Q: The target is a bacterial HypC/HybG/HupF family hydrogenase formation chaperone: MCLAIPSRVVEIDEVSKTAVVETFGVKRKVSTMLLNEPLQVGDYVLIHVGFAMEKIDPEEAKKTLELFKELFPEEFEDTSGTVSNGNKR

The starting antibody Fv, numbered sequentially along each chain, is: VH: EVQLVESGGGLVQPGGSLRLSCEASEIDLRLYVMNWVRQAPGKGLEWVSIILSSGYTYYADSVKGRFTISRDNSKNTMYLQMNSLRAEDTAVYYCARSSHISFRLFWGQGTLVTVSS VL: QSVLTQPPSVSAAPGQKVTISCSGSSSNVGFYGVSWYQQLPGTAPKLLIYDDNKRRSGIPDRFSGSKSGTSATLGITGLQTGDEADYYCGTLDASKPGWVFGGGTKLTVL

Here is the predicted structure of the unmutated complex.
């Protein structure tokens, strides 16, 4: 099982090989340097530690996101960048 | 409580090999991004290798071709196979778990590797 | 040579404040969230701050983090002798997979 976080592409910078992606309403910058396929706004990509690695079907992305939220709830609690949850649990 | 426990360190001659292990409790290593980071005596932290949840691997230039990161999911254990060891590989080796979204590392206790004649 | 630049040492008296800088580039500190680690003598690094300014659960609020451009800063107020440690910044780099770290800063409480 390959478990990587899927995110929706909202901005692309082809010169710097970067993008802005969104997961559960939270935007993040990612590198697209390792991505070997054309990218468009609205595509879903799998993110591996700051890098977009491949495009994924939107329905598969949604299923994977629900699994991530179930398995790693602490990673999705800080939508506004406020109180830290840490790894105390 | 999540624990990462490294083992397999020791004294080895230049050109020799060692295999380090990192055993995890309370988490399934298949679901995480795992790293090896080393610290030479009196020196700073140096990233060594990463294995993604997908199984892709990447290495620091200083160890490419000599070190191999892997995991055995049936034993919930990550490994670092170190071949062609050099004196400059002498360090405490830490396994470290990465978060998926926020960029934070959670560290084991470390295991000492000494490469000396 | 560390990818990120930190001062080699800082010192201050008990009860005072110190800051530790971490200077990088637009592909690392300026691109990804920065985390800070405390390493007490003879121990493994411990996460203090992540995503530039978020404290790990259980870390006192006298530890704080901030970032401007390509420079991140760890602040420690109300210094205690138990704060004597090495402090490292770390983040990712958009140009290649893997972590990059600062060279570490030794804090002495005098």
């Amino acid at each position: 099982m390959c478990l990587a976080i899927p995110s929706r592409v909202v901005e692309i910078d082809e010169v710097s090989k970067t993008a802005v992606v969104e997961t559960f309403g939270v935007k993040r910058k990612v590198s697209t340097m390792l991505l070997n396929e054309p990218l468009q706004v609205g595509d879903y990509v799998l993110i591996h530690v700051g890098f977009a690695m491949e495009k994924i079907d939107p329905e598969e992305a949604k299923k994977t996101l629900e699994l991530f939220k179930e398995l790693f709830p602490e990673e999705f609690e800080d939508t506004s960048g406020t109180v830290s949850n840490g790894n105390k649990r | 409580e999540v624990q990462l426990v490294e083992s397999g360190g020791g004294l080895v001659q230049p050109g020799g090999s060692l295999r380090l292990s990192c055993e995890a409790s309370e988490i399934d290593l298949r679901l995480y991004v795992m790293n090896w980071v080393r610290q030479a005596p009196g020196k700073g932290l140096e990233w060594v290798s990463i294995i993604l949840s997908s199984g892709y691997t990447y290495y620091a230039d200083s160890v490419k071709g000599r070190f191999t990161i892997s995991r055995d999911n049936s034993k919930n254990t990550m490994y670092l196979q170190m071949n062609s060891l050099r004196a400059e590989d002498t360090a405490v080796y830490y396994c470290a778990r990465s978060s998926h979204i926020s960029f934070r590392l959670f560290w084991g206790q470390g295991t000492l590797v000494t490469v000396s004649s | 040579q560390s990818v990120l630049t930190q001062p080699p040492s800082v010192s201050a008296a008990p009860g005072q404040k110190v800051t530790i800088s971490c200077s990088g580039s637009s592909s690392n500190v300026g691109f990804y969230g920065v985390s800070w680690y405390q390493q007490l003598p003879g121990t493994a690094p411990k996460l203090l701050i992540y995503d530039d300014n978020k404290r790990r659960s259980g870390i006192p609020d006298r530890f704080s983090g901030s970032k401007s451009g390509t420079s991140a800063t760890l602040g420690i107020t109300g210094l205690q002798t138990g704060d004597e440690a090495d402090y490292y910044c770390g983040t990712l780099d958009a140009s290649k997979p893997g972590w990059v770290f600062g060279g570490g800063t030794k804090l002495t409480v005098l």

How does it sit?

A: All structures and binding effects here are computed, and none is an experimental measurement. VH H100 and I101 lie against the target's helical region, around F68, E75 and F76, while VH L31 and Y32 meet neighbouring target F72. VH V33, VH L52 and VL L92 cover target H48 and V49, and VL F31 rests on target T18, K29 and V30.

Q: The first round makes VL Y32→L in CDR-L1 and VL R55→N in CDR-L2. What happens?

A: Predicted affinity falls sharply. VL Y32 originally lies against target G50 and hydrogen-bonds to its backbone, which a leucine side chain cannot do, and the VL R55 backbone bonds to target S84. The variant has no reliable placement, so its new contacts are unknown.

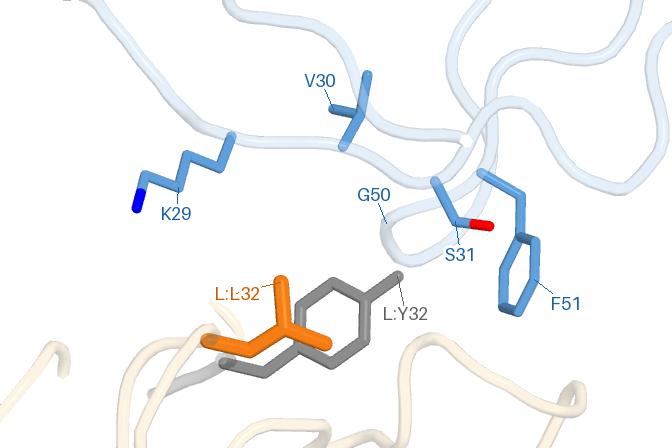
VL Y32→L is shown near target S31, G50 and F51, with the old side chain gray, the new one orange and target residues blue. In every panel, a dashed line is a polar contact in that particular model; a bond that most other predictions lack is treated as absent in the text.

Q: What about VH S53→K, in CDR-H2?

A: It ranks far lower. The small serine hydrogen-bonds to the backbone of target L3. With lysine, the complex cannot be modelled confidently, perhaps because a long, charged side chain has no room so close to the target's main chain.

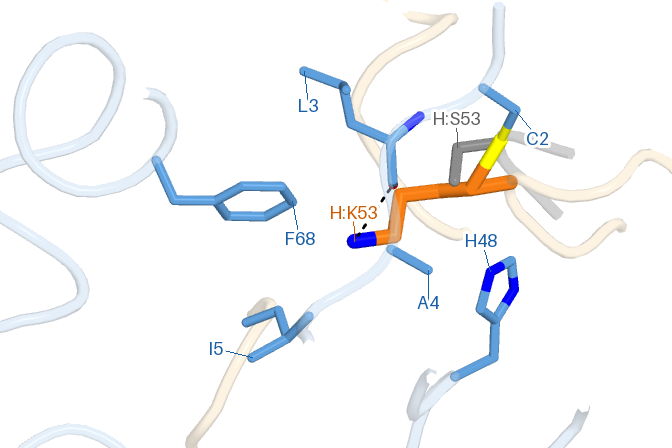
VH S53→K is shown with target C2, L3 and H48.

Q: And VH I50→W and Y58→T in CDR-H2, with VH I101→N in CDR-H3 and VL F31→E in CDR-L1?

A: The predicted effect is strongly negative, and no dependable pose emerges. VH I50 and Y58 only graze the target, but VH I101 nestles against target I5, E75 and F76, and VL F31 covers its own patch. Making both of those polar plausibly costs hydrophobic packing, though no mutation is isolated.

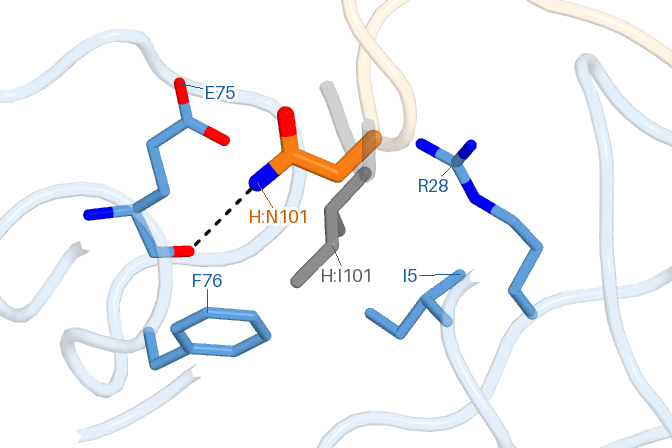
VH I101→N is shown with target I5, R28, E75 and F76.

Q: How does VH H100→P, in CDR-H3, fare?

A: It is expected to hurt. Histidine presses against target F68 and F72 and makes a backbone hydrogen bond to target E75. Proline, which has no backbone NH, only brushes the surface. The neighbouring VH I101 also loses its bond to E75, and new contacts elsewhere apparently do not compensate.

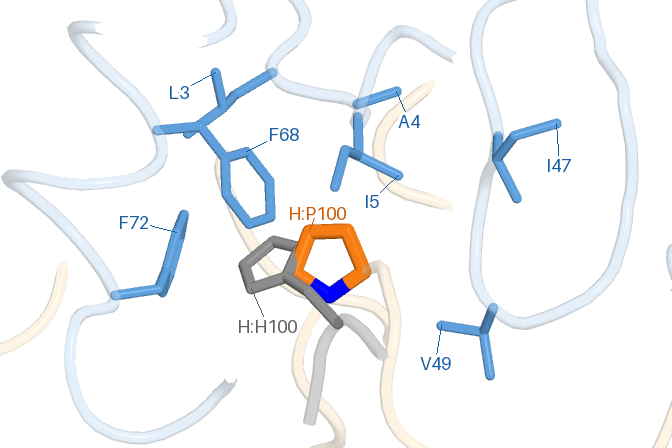
VH H100→P is shown with target L3, V49, F68 and F72.

Q: What does VH F103→V do in the same loop?

A: It is predicted to improve binding, and this becomes the working design. Phenylalanine lies against target G50, whereas valine makes no lasting contact, and VL P97 now reaches target F51. Removing bulk may let the surfaces settle together, but the contacts alone do not establish that.

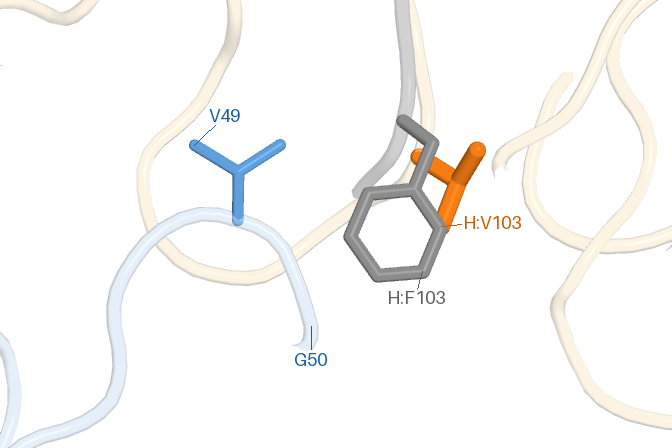
VH F103→V is shown with target V49 and G50.

Q: What of VL Y32→A with VL R56→Y, in CDR-L2?

A: The pair ranks lower than the working design. Alanine gives up both the hydrogen bond and the packing at target G50, and VL F31 shifts away from target T18 toward S31 and G50. Neither residue at VL 56 holds the target, so the missing Y32 is the likelier cause.

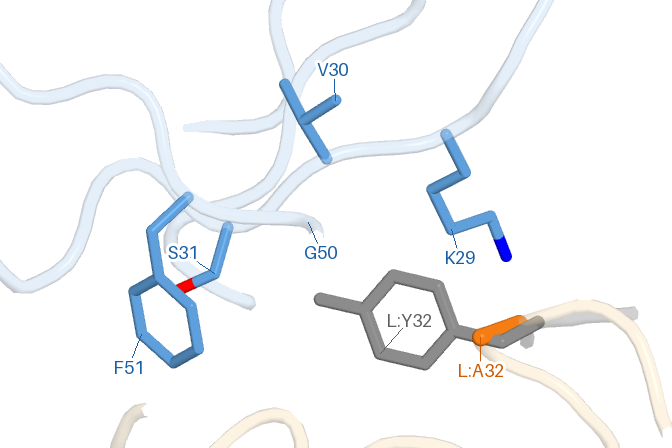
VL Y32→A is shown with target S31, G50 and F51.

Q: And VL Y32→R alone?

A: Predicted affinity falls. Arginine trades the contacts with target G50 for a hydrogen bond to the backbone of target K29, and brings its positive charge close to target R28. Repulsion may add to the cost of losing the tyrosine's fit.

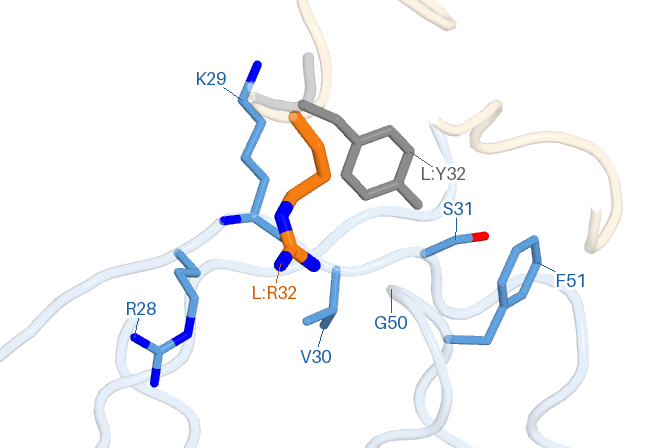
VL Y32→R is shown with target R28, K29 and G50.

Q: What follows from VH H100→K with VL R55→N?

A: The ranking is essentially unchanged, and neither is kept. Unlike proline, lysine preserves the packing on target F68 and F72 and the backbone bond to E75, and it adds a bond to the L3 backbone. VL 55 goes from marginal contact to nothing steady. Its tolerance here suggests that VL Y32→L was the greater problem in the first round.

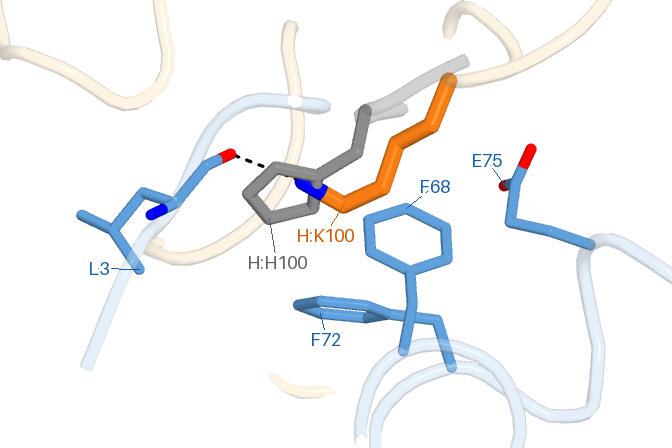
VH H100→K is shown with target L3, F68, F72 and E75.

Q: How about VL Y32→M with VL R56→H?

A: This is predicted to impair binding severely, leaving no trustworthy pose. VL R56 has no stable contact to lose, while methionine offers neither the ring nor the hydroxyl that tyrosine presents to target G50. Hydrophobic bulk alone seems a poor substitute, although the mutations are not separated.

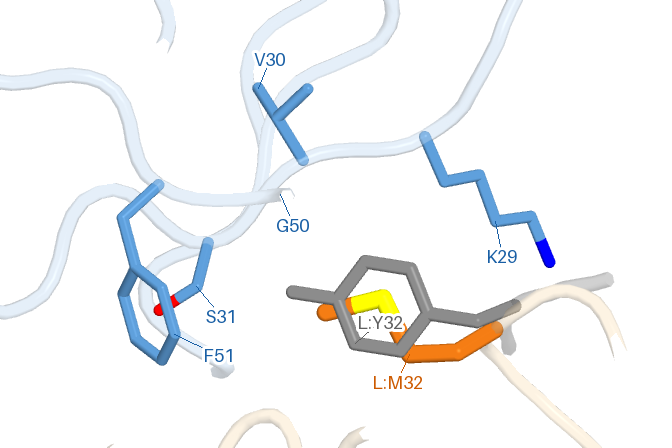
VL Y32→M is shown with target S31, G50 and F51.

Q: Suppose VH S53→A, Y58→H and I101→V come with VL L92→M, in CDR-L3?

A: The predicted effect is negative. VH A53 touches target H48 but cannot keep serine's bond to L3, and VH H58 has no steady contact. The shorter VH V101 retains target I5 and R28 but loses E75 and F76. VL M92 adds target F51 to V49, apparently too little to offset the losses.

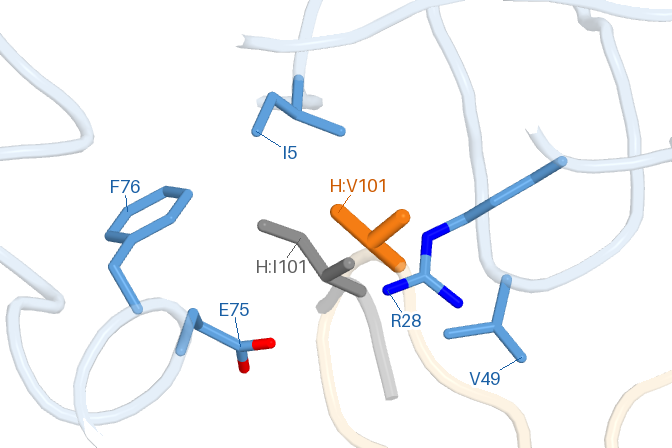
VH I101→V is shown with target I5, R28, E75 and F76.

Q: What about VH Y58→L with the framework mutation VL Y50→H?

A: Together they are expected to hurt. VH 58 loses its faint contact with target L34 and M53. VL Y50 hydrogen-bonds to target T79, whereas the shorter histidine rests against D78 instead. Either loss could matter.

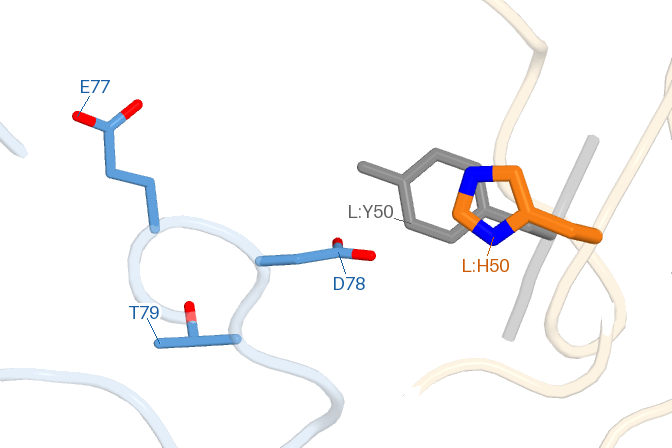
VL Y50→H is shown with target E77, D78 and T79.

Q: And VH Y32→I in CDR-H1, VH I50→G and S54→G in CDR-H2, and VL L92→M?

A: The variant ranks far lower and cannot be placed with confidence. In the working design, VH Y32 meets target F72, VH S54 meets C2, and VL L92 and, faintly, VH I50 meet V49. Losing an aromatic partner and loosening CDR-H2 with glycines are both possible explanations.

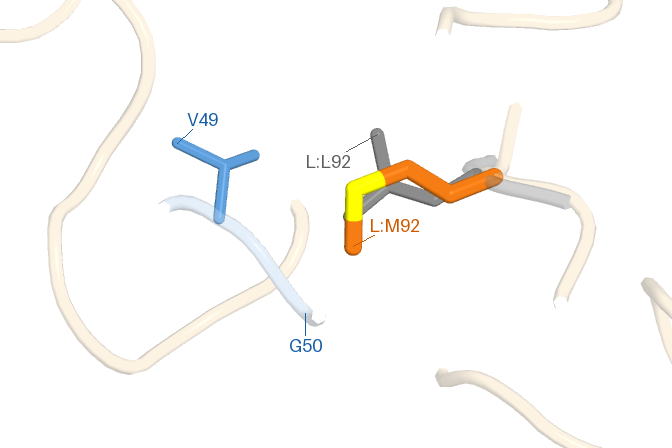
VL L92→M is shown with target V49 and G50.

Q: What happens with VL F31→V and VL R56→L?

A: Predicted affinity stays about level, so the working design stands. Valine keeps target K29 but no longer reaches T18 or V30, and VL 56 remains out of steady contact. The full aromatic ring appears dispensable, at least in this pairing.

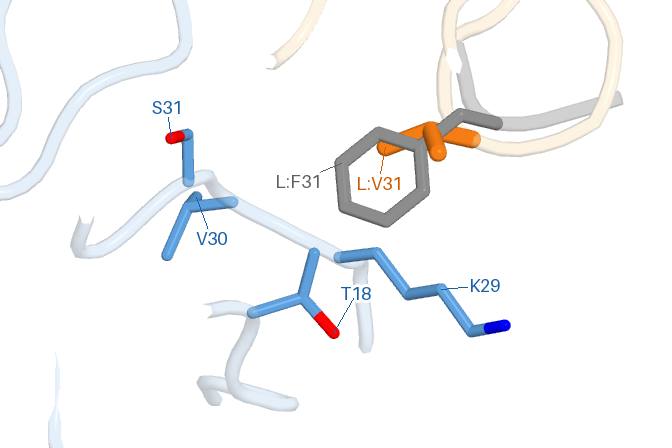
VL F31→V is shown with target T18, K29 and V30.

Q: How do VH L31→Y, in CDR-H1, and VH S54→N fare?

A: They are expected to help, and both join the working design. Tyrosine keeps leucine's contacts with target L3 and F72 and extends to F68 and L71, a nonpolar patch suited to a broad ring. VH N54 lies against target H48, where serine met C2. Either mutation could supply the gain.

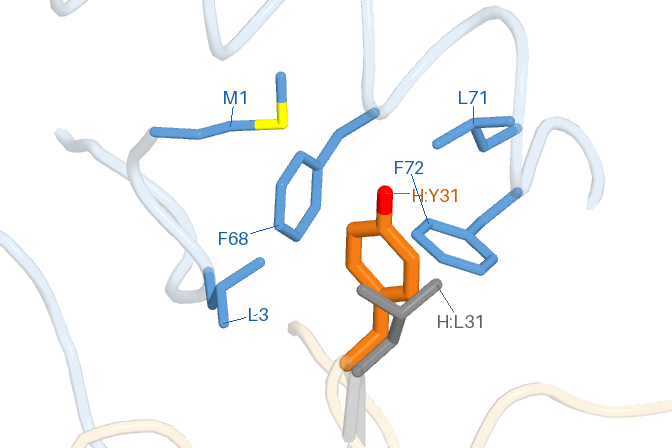
VH L31→Y is shown with target L3, F68, L71 and F72.

Q: What if VH Y31→N follows?

A: The predicted effect is roughly neutral, and tyrosine stays. The pose shifts, and asparagine retains only target F72. The contacts do not explain why so much lost packing costs so little, which cautions against crediting the previous gain to the tyrosine alone.

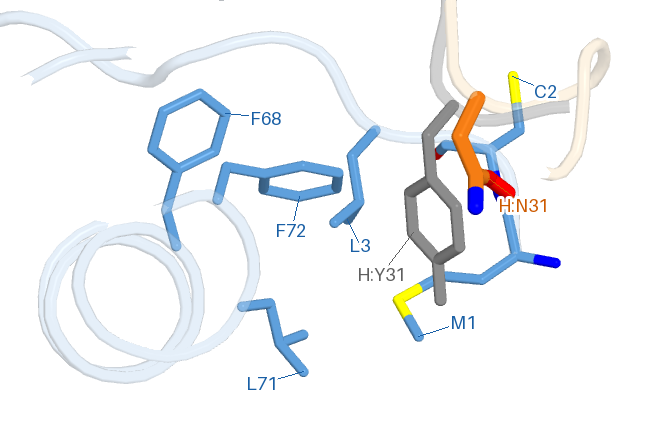
VH Y31→N is shown with target L3, F68, L71 and F72.

Q: And VL F31→E by itself?

A: Predicted affinity drops steeply. Glutamate touches target K29 without forming a salt bridge, and T18 and V30 are left behind. Valine kept the same contact at little cost, so the likely trouble is placing a charge on this partly nonpolar patch. This mutation may also have contributed to the third round's result.

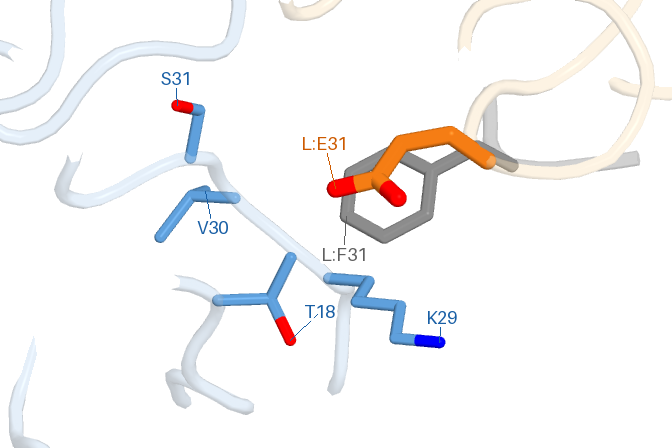
VL F31→E is shown with target T18, K29 and V30.

Q: What about VH V33→D in CDR-H1 and VH S102→Y in CDR-H3, with VL R56→K and, in CDR-L3, VL K96→A?

A: The combination ranks higher and becomes the working design. VH 33 exchanges packing on target V49 for contact and a hydrogen bond with H48, whose ring can donate to a carboxylate. VH Y102 reaches target V26, where serine had no steady partner, and VH R104 gains a salt bridge to target E75. Neither VL position makes firm contact, and no mutation can be credited alone.

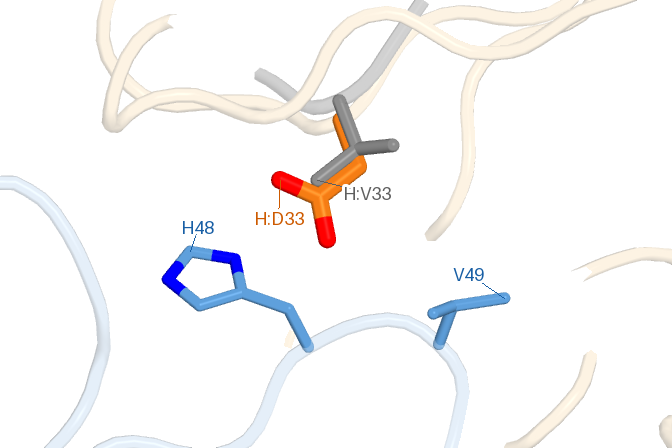
VH V33→D is shown with target H48 and V49.

Q: Which design is best overall?

A: The latest working design, which ranks far above the start and has a confidently predicted interface. It carries VH L31→Y, V33→D, S54→N, S102→Y and F103→V, with VL R56→K and K96→A.

Its sequence is: VH: EVQLVESGGGLVQPGGSLRLSCEASEIDLRYYDMNWVRQAPGKGLEWVSIILSNGYTYYADSVKGRFTISRDNSKNTMYLQMNSLRAEDTAVYYCARSSHIYVRLFWGQGTLVTVSS VL: QSVLTQPPSVSAAPGQKVTISCSGSSSNVGFYGVSWYQQLPGTAPKLLIYDDNKRKSGIPDRFSGSKSGTSATLGITGLQTGDEADYYCGTLDASAPGWVFGGGTKLTVL

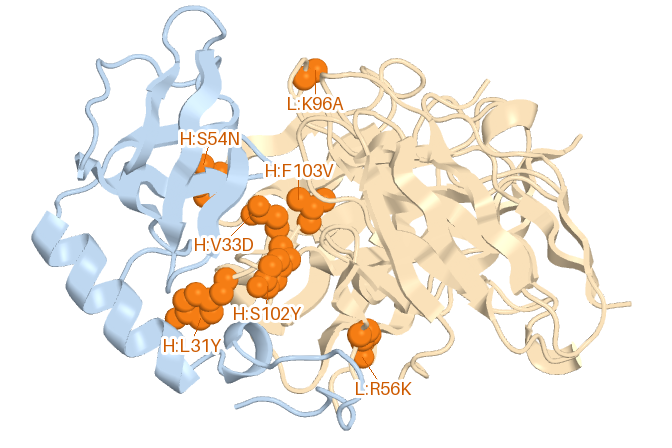
The whole final complex is shown with the target pale blue, the binder pale orange and side chains that differ from the start as orange spheres.

Q: What does this target want from a binder?

A: The predictions favor a CDR-H3 that holds target E75 through the backbone of VH 100 and 101. Histidine or, in the pairing tried, lysine at VH 100 covers target F68 and F72, and isoleucine at VH 101 fills the space by target I5 and F76. Valine is preferred to phenylalanine at VH 103.

They also favor hydrogen bonds to exposed target backbone, from tyrosine at VL 32 to G50 and from a small serine at VH 53 to L3. VL 31 appears to need a nonpolar side chain, while VH 31 is more forgiving. VH D33 at target H48, VH Y102 at target V26 and VH N54 belong to improved combinations, with their separate worth unknown.

The predictions argue against proline at VH 100, lysine at VH 53, glutamate at VL 31 and replacing VL Y32, which ranks lower in every variant tried.